The target was a DUF4232 domain-containing protein from Mycobacteriales.

Target sequence: MDITAHTLSPGMMHRAVELSFALAADTPPCAIGGYPGVDTGEGGPVLHARRTPRGYMGGLPRDDDTPPVVTVLPGRPARAVVEGSAMGPAGEDCPLYTSLAVTAPDSTDTRTVHTTIDTCALEVHPVTS

Starting antibody Fv, numbered sequentially along each chain: VH: EVQLVQSGAEVKKPGASVKVSCKASGYTFIYSEMHWVRQAPGQGLEWIGGIDPHFGYTVYRRKFQGRVTMTADTSTSTVYMELSSLRSEDTAVYYCARVEGEWSFDVWGQGTLVTVSS VL: DVQVTQSPSSLSASVGDRVTITCRSSQSLENKGRFNSLSWYLHKPGKAPQLLIYEASNRASGVPDRFSGSGSGTDFTLTISSLQPEDFATYYCMQSLGFKGTFGQGTKVEIK

The two are predicted to dock like this:
């Protein structure tokens, strides 16, 4: 499973990154469901993403908290959104992290994903297609 | 088409409160912060504050802290700004503006004239 | 608190002139080494403000290339390379370091 990330449109206060879970070369199609594990990497204190069904940039439809099972196919990755806030509780700037440690749902294999996010708190939503 | 449509002009007496609305359409409401900027007659633009409609977090310019409250209603895609204890110097055109990307106010409402007179 | 001072307060110019407006900040506007947190707006009477430049030097969509922004740190400049009749307006810089914005006091550009 290859894991990549790209930044979604940041505002003044909120931040989001979309994770992509794609089949590695030579791997058969697979199904994944539920929440990825996401921790921050280099840049500041380690943050552990809290699991939330939805947020401002992604997640599950309103009134449906059941994470779907997503079949990952060639050219058809699964996606998950990681969200945060660049403003801390006292109005302070938050650390800039330059990587995330990401574990796909129901996996023990943690990957370092190079991306940026400046945040004091972290949330992750379930994988979707 | 992204649009911000504000409520109509208001005339108020000193000491009263005013609540101006800003209804958004053409984009996903909770994905963008909404800010308020005013211009008093003969003056420049003045930033008042902003709201993240997803988390409900607000930031206000210090001079308005305690007199301004910003709220969001996600069911109607509407942001409100309430300014209390009005004074004559609060007479201004009030604009809502959407933040896109890094601190650019790319879409603005049409403005709401608030007049405070005895 | 970050303060910004815009210069000049007003100017008169002819169509075709090069116009330069400056914005000076009380502290560096470099945001974590990624960009400068400064934008420029155009405002005409009876209309909402219009974004011209973001991140000090990037033109917003639909803005003519005669408008350019430059500078970093504490000193920033908006340049109109050849003034057109429709450029008669008041121009504002805005700093946005952190989560609070501050507009400059404005520069009124009048046609002679």
């Amino acid at each position: 499973m290859d894991i990549t990330a790209h930044t979604l449109s940041p505002g003044m206060m909120h931040r989001a990154v979309e994770l992509s879970f794609a089949l590695a070369a030579d791997t058969p199609p697979c199904a994944i469901g539920g929440y990825p594990g996401v921790d921050t990497g280099e840049g500041g204190p380690v943050l552990h993403a809290r699991r939330t069904p939805r947020g401002y940039m992604g997640g599950l439809p309103r009134d449906d908290d059941t994470p779907p099972v997503v079949t990952v196919l060639p050219g058809r990755p699964a996606r998950a959104v990681v969200e945060g806030s660049a403003m801390g509780p006292a109005g302070e700037d938050c650390p800039l992290y330059t990587s995330l440690a990401v574990t796909a749902p129901d996996s023990t294999d943690t990957r370092t994903v190079h991306t940026t996010i400046d945040t004091c708190a972290l949330e992750v939503h379930p994988v979707t297609s | 088409e992204v649009q911000l449509v504000q409520s109509g002009a208001e005339v108020k007496k000193p000491g009263a409160s005013v609540k101006v609305s800003c209804k958004a359409s053409g984009y996903t409401f909770i994905y963008s912060e909404m800010h308020w900027v005013r211009q008093a007659p003969g003056q420049g633009l003045e930033w008042i504050g902003g709201i993240d409609p997803h988390f409900g977090y607000t930031v206000y310019r210090r001079k308005f802290q305690g007199r301004v409250t910003m709220t969001a209603d996600t069911s109607t895609s509407t942001v409100y700004m309430e300014l209390s204890s009005l004074r004559s110097e609060d007479t201004a055109v009030y604009y809502c503006a959407r933040v896109e990307g890094e601190w650019s106010f790319d879409v603005w409402g049409q403005g709401t004239l608030v007049t405070v007179s005895s | 608190d970050v303060q910004v001072t815009q210069s000049p307060s007003s100017l008169s110019a002819s169509v075709g002139d090069r116009v330069t407006i400056t914005c000076r900040s009380s502290q560096s506007l470099e945001n974590k080494g990624r960009f400068n947190s400064l934008s420029w707006y155009l405002h005409k009477p009876g209309k909402a403000p219009q974004l011209l430049i973001y991140e000090a030097s990037n033109r917003a969509s639909g803005v003519p290339d005669r408008f350019s922004g430059s500078g970093s740190g504490t000193d920033f400049t908006l340049t109109i390379s050849s003034l057109q009749p429709e450029d008669f307006a008041t121009y504002y810089c805005m700093q946005s370091l952190g989560f609070k914005g501050t507009f400059g006091q404005g520069t009124k550009v009048e046609i002679k």

All structures and outcomes described here were predicted by computation, and none was measured in an experiment.

The first mutant changed heavy-chain Val59 to Trp in CDR-H2, where the valine rested against the target's Met87. The antibody's predicted grip on the target was thereby loosened. The tryptophan could not be placed reliably, so the cause was uncertain, though its large ring may have fitted poorly where a compact side chain had sat. The starting design remained the current lead.

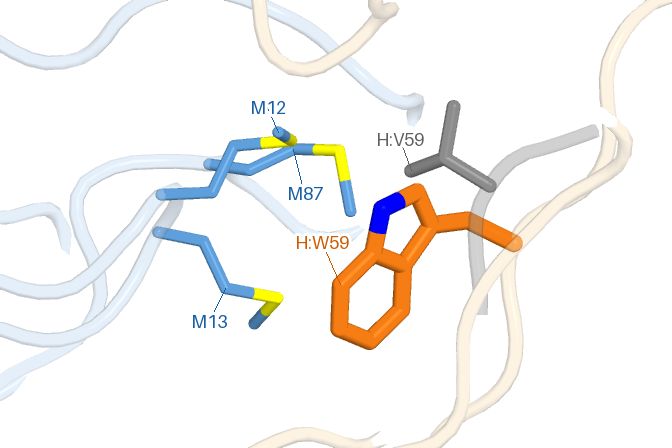
Heavy-chain Val59 to Trp, with the old side chain in gray, the new one in orange and target Met12, Met13 and Met87 in blue. Throughout, dashed lines are the polar contacts of just the one model drawn; the description keeps to bonds found in a majority of the models.

In CDR-H3, heavy-chain Trp103 to Ala removed a ring that lay against the target's Met12. The prediction was that binding strengthened greatly. Ala103 formed a backbone-to-backbone hydrogen bond with target Pro10, and heavy-chain His54 gained a hydrogen bond to target Glu123, although some packing was lost elsewhere. The bulky tryptophan had probably kept the two backbones from meeting. This mutant became the current lead.

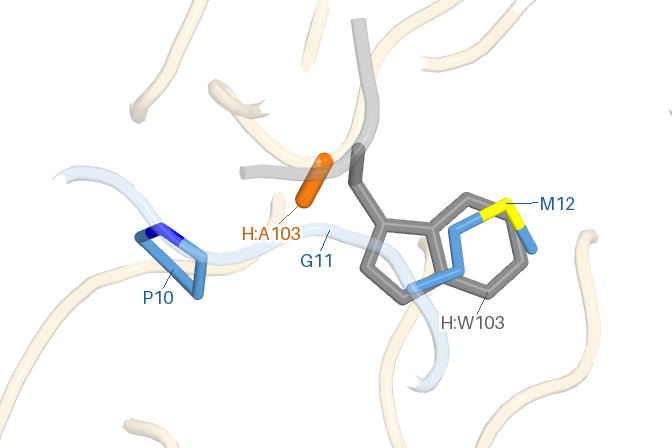
Heavy-chain Trp103 to Ala near target Pro10, Gly11 and Met12, with the old binder laid onto the new pose.

Next came light-chain Glu55 to Pro, at a CDR-L2 position that hydrogen-bonded to the target's Ser9. The substitution tended to leave modelled binding alone. Proline only grazed Ser9, but heavy-chain Glu102 settled against that serine and light-chain Tyr54 bonded to the backbone of target Pro10. Either the original bond mattered little or these contacts made up for it. The substitution was not kept.

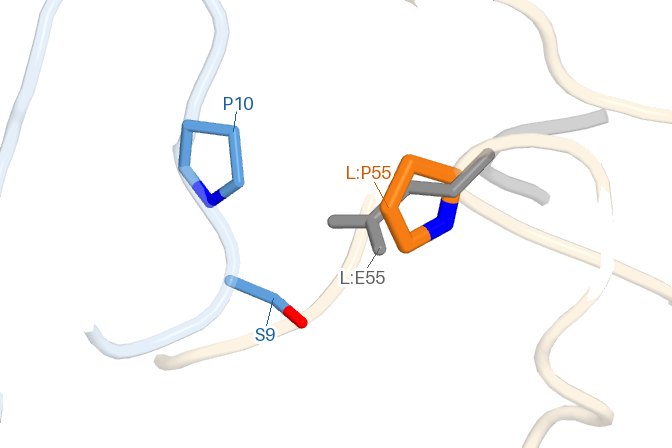
Light-chain Glu55 to Pro beside target Ser9 and Pro10.

Light-chain Glu55 to Lys reversed the charge of the same partner of target Ser9. Predicted binding came out weaker than that of the current lead. The lysine found no lasting contact, and heavy-chain Tyr57 drew away from target Gly88. Since proline had also given up the Ser9 bond without penalty, lysine's charge or length was the likelier cause. Glu55 stayed.

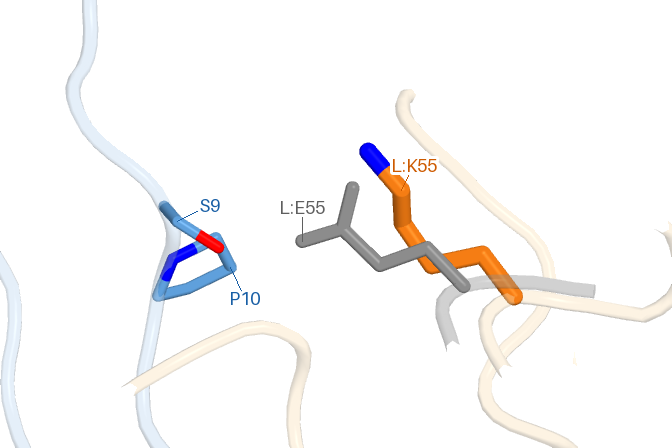
Light-chain Glu55 to Lys beside target Ser9 and Pro10.

Heavy-chain Phe55 to Tyr added a hydroxyl to a CDR-H2 ring nestled among the target's His14, Gly84, Ser85 and Glu123. When it was introduced into the current lead, computed binding improved. The ring still met His14, Gly84 and Ser85, and the tyrosine now hydrogen-bonded to target Glu83 and Glu123. A hydroxyl can donate a hydrogen bond to a carboxylate, which probably suited this acidic patch better than a bare ring edge. Tyr55 was carried forward with Ala103.

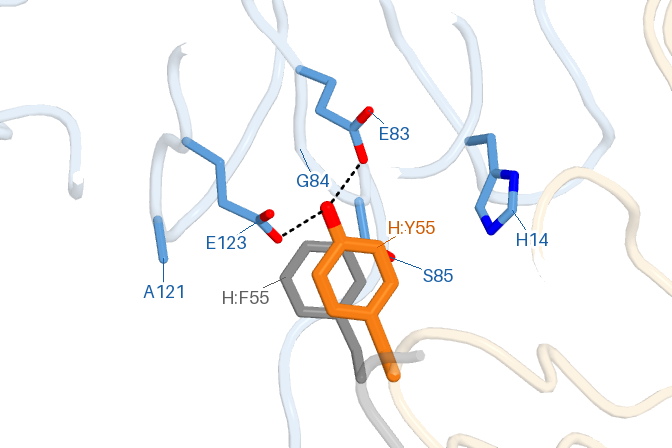
Heavy-chain Phe55 to Tyr among target His14, Glu83, Gly84, Ser85 and Glu123.

The antibody was then altered by heavy-chain Glu100 to Phe, at a CDR-H3 residue whose backbone hydrogen-bonded to the target's Tyr56. Its predicted hold stayed about as it was. The phenylalanine leaned on target Met57 and the bond to Tyr56 disappeared, suggesting a roughly even trade of a polar contact for a hydrophobic one. The current lead kept Glu100.

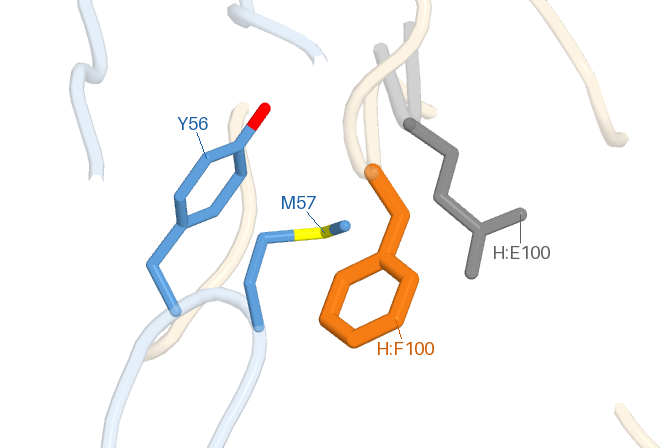
Heavy-chain Glu100 to Phe next to target Tyr56 and Met57.

Heavy-chain Phe105 to His put a smaller, more polar ring where CDR-H3 touched the target's Met12. Binding was expected to be essentially unchanged. Histidine made no stable contact, and heavy-chain Val99 also left Met12, but heavy-chain Trp47 came against it. Having several possible partners for this methionine may have cushioned the loss. Phe105 was retained.

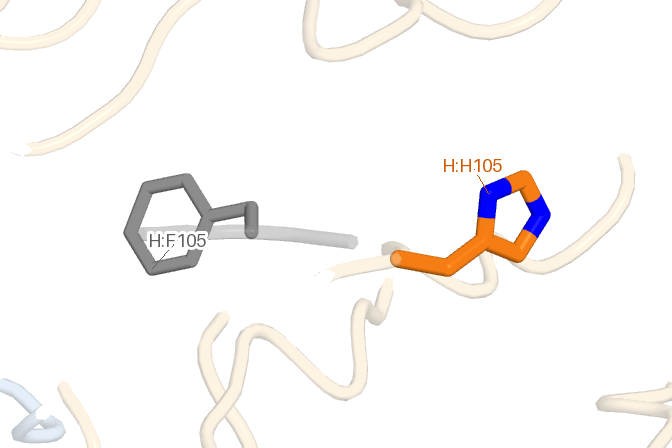
Heavy-chain Phe105 to His, with the old binder laid onto the new pose and no target residue near enough to draw.

The next case was heavy-chain Ile51 to Leu, at a CDR-H2 residue that only brushed the target's Met13. It made little difference to predicted binding. Leucine was just as marginal a neighbour of Met13, while contacts elsewhere were both gained and lost. An exchange of similar hydrophobic side chains at the fringe probably had little to act on, and it was set aside.

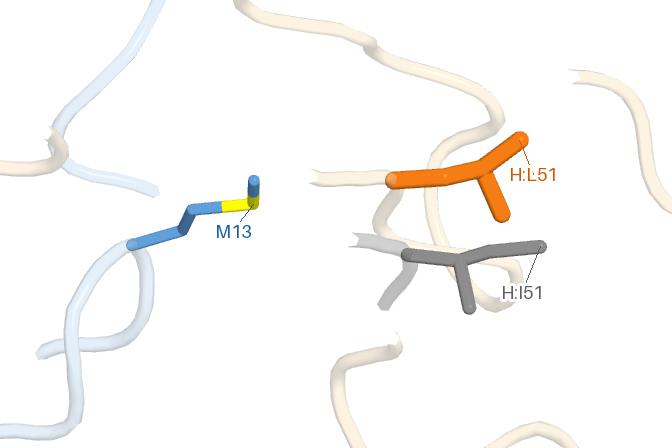
Heavy-chain Ile51 to Leu near target Met13.

Heavy-chain Tyr31 to Met replaced a CDR-H1 ring that lay on the target's Gly55 and Tyr56. Computed affinity was about equal to that of the current lead. Methionine met target Tyr56 and Met57, and heavy-chain His54 took over the contact with Gly55. The packing seemed to have been redistributed with no net gain, and the tyrosine stayed.

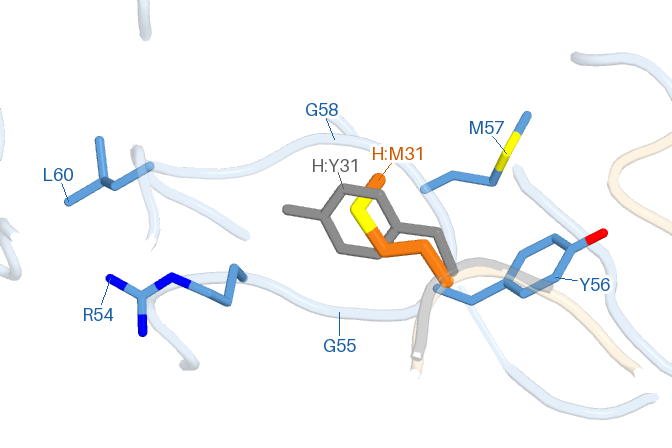
Heavy-chain Tyr31 to Met alongside target Arg54, Gly55, Tyr56 and Met57.

Heavy-chain Val99 to Trp enlarged a CDR-H3 side chain that sat against the target's Gly11 and Met12. When it entered the current lead, predicted binding declined sharply. Tryptophan touched the same residues, but heavy-chain Glu102 and Ala103 both lost their backbone hydrogen bonds with target Pro10. The added bulk probably pushed the loop off the target's backbone. Val99 was kept.

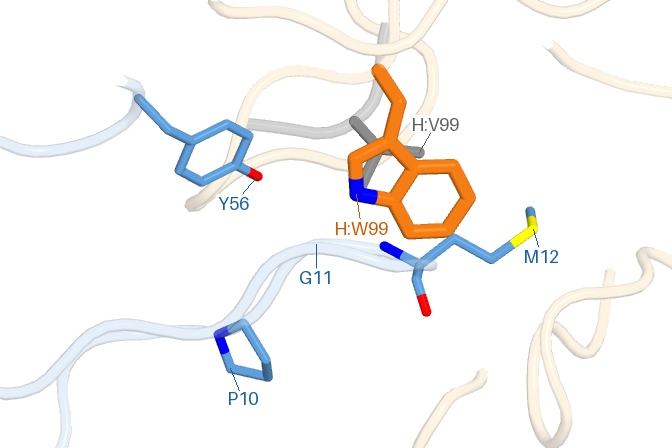
Heavy-chain Val99 to Trp with target Pro10, Gly11, Met12 and Tyr56.

CDR-L1 was altered by light-chain Asn31 to Tyr, where the asparagine scarcely reached the target's Arg15. The modelled grip was thereby tightened greatly. Tyrosine packed against target Thr7, Pro10 and Arg15 and hydrogen-bonded to target Asp118, while several heavy-chain contacts shifted. Its ring apparently filled space that the short asparagine had left empty and carried a hydroxyl to an acidic partner. The substitution joined heavy-chain Ala103 and Tyr55 in the current lead.

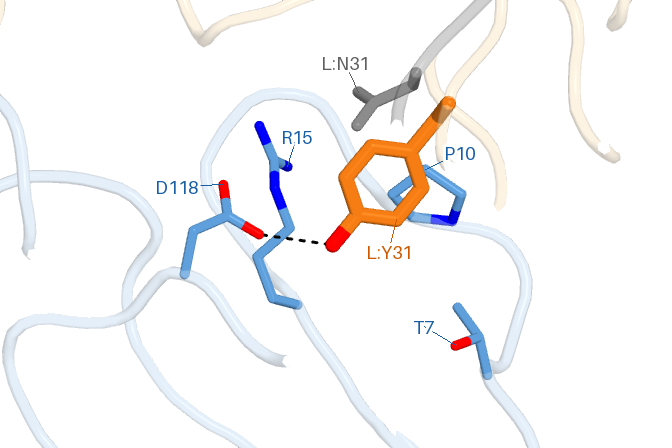
Light-chain Asn31 to Tyr among target Thr7, Pro10, Arg15 and Asp118, with the old binder laid onto the new pose.

Light-chain Lys32 to His changed the adjacent residue, which touched the target's Thr7 and hydrogen-bonded to both the side chain and backbone of target Thr116. The prediction was that binding stayed much the same. Histidine contacted and hydrogen-bonded to both threonines, so one polar side chain seemed able to stand in for the other. The current lead retained Lys32.

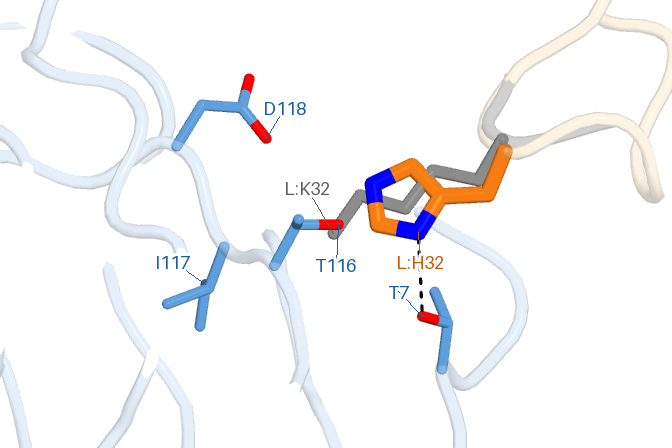
Light-chain Lys32 to His near target Thr7, Thr116, Ile117 and Asp118.

Then came heavy-chain Glu102 to Thr, at a CDR-H3 residue that skimmed the target's Ser9, Pro10 and Gly11. It tended to leave computed binding where it was. Threonine formed a hydrogen bond to Ser9, but such a bond may gain little when it merely replaces bonds to water. The substitution was not carried forward.

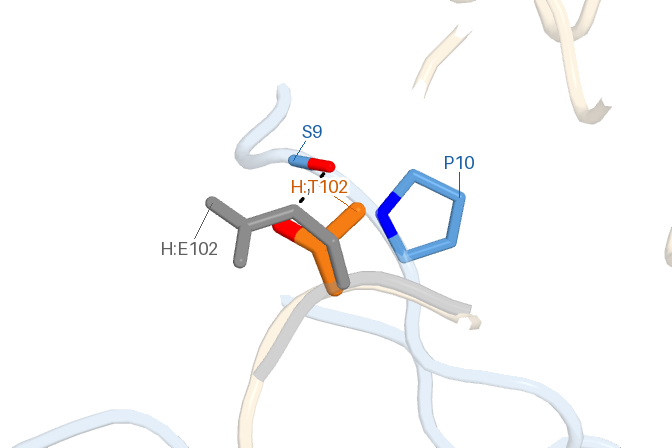
Heavy-chain Glu102 to Thr beside target Ser9 and Pro10.

Heavy-chain Glu33 to Phe replaced a CDR-H1 residue that hydrogen-bonded to the target's His14 and to the backbone of its Met12 and Met13, while also touching target Tyr56. Predicted binding fell far below that of the current lead. Phenylalanine still packed against Met13, His14 and Tyr56 but made none of those bonds. The bonds from heavy-chain Asp52 to target His14 and from heavy-chain Ala103 to target Pro10 also vanished. The carboxylate probably anchored a polar network that a nonpolar ring could not sustain, and Glu33 stayed.

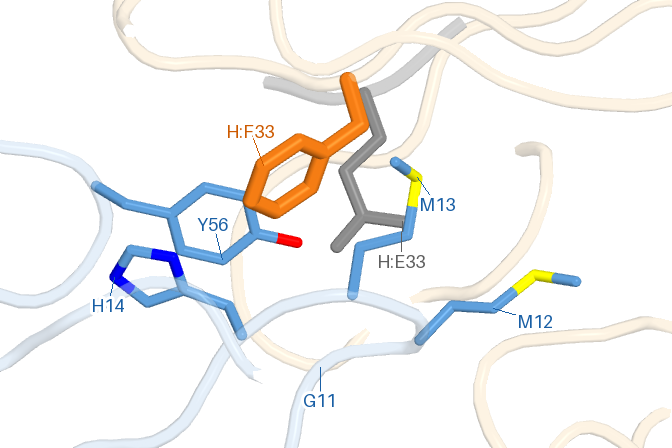
Heavy-chain Glu33 to Phe with target Met12, Met13, His14 and Tyr56.

Heavy-chain Tyr57 to Lys exchanged a CDR-H2 ring that spread across the target's Ser85, Met87, Gly88 and Pro89. When it was introduced, modelled binding declined. Of those residues lysine reached only Met87, and neighbouring heavy-chain Thr58 lost its backbone hydrogen bonds with target Pro89 and Gly91. The flat ring had likely steadied this target loop in a way that a flexible, charged chain could not. Tyr57 was retained.

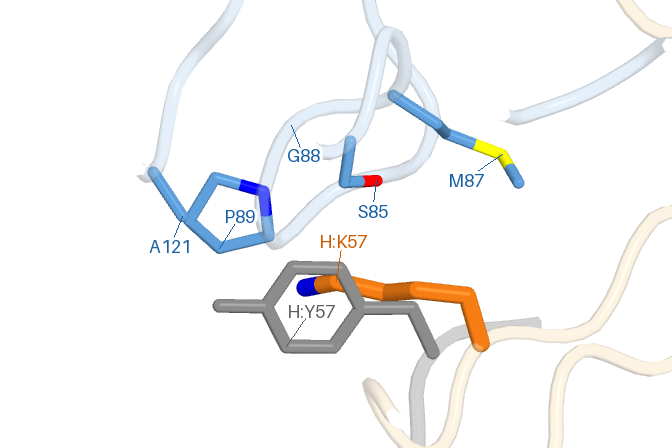
Heavy-chain Tyr57 to Lys against target Ser85, Met87, Gly88 and Pro89.

The best design overall combined heavy-chain Trp103 to Ala, heavy-chain Phe55 to Tyr and light-chain Asn31 to Tyr. It was predicted to bind far better than the starting antibody, and its interface was modelled with confidence.

Final sequence: VH: EVQLVQSGAEVKKPGASVKVSCKASGYTFIYSEMHWVRQAPGQGLEWIGGIDPHYGYTVYRRKFQGRVTMTADTSTSTVYMELSSLRSEDTAVYYCARVEGEASFDVWGQGTLVTVSS VL: DVQVTQSPSSLSASVGDRVTITCRSSQSLEYKGRFNSLSWYLHKPGKAPQLLIYEASNRASGVPDRFSGSGSGTDFTLTISSLQPEDFATYYCMQSLGFKGTFGQGTKVEIK

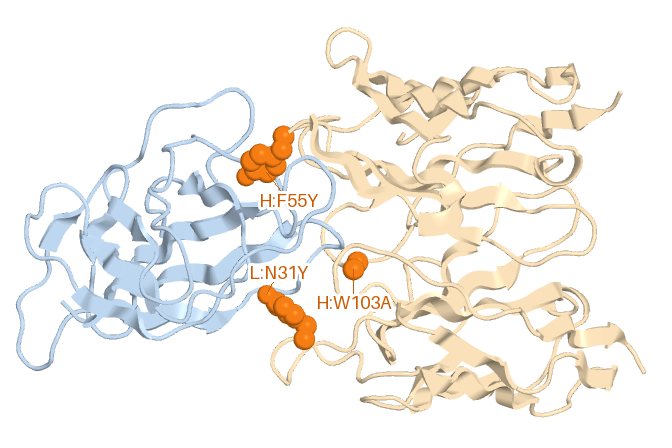
The whole final complex, with the target in pale blue, the binder in pale orange and the side chains that differ from the start as orange spheres.

Against this target, the predictions favored a close approach to the stretch from Pro10 to His14. Heavy-chain Glu33 supplied the central hydrogen bonds, while compact side chains at heavy-chain positions 99 and 103 appeared to let CDR-H3 pair with the target's backbone. Around that core, tyrosine was favored at heavy-chain 55 near target Glu123, at light-chain 31 near target Asp118, and at heavy-chain 57 across the target's Met87 to Pro89 loop. The substitutions tried at heavy-chain 31, 51, 100, 102 and 105 and at light-chain 32 made little predicted difference, as did proline at light-chain 55. The predictions argued against tryptophan at heavy-chain 59, 99 or 103, lysine at heavy-chain 57 or light-chain 55, and a nonpolar ring in place of heavy-chain Glu33.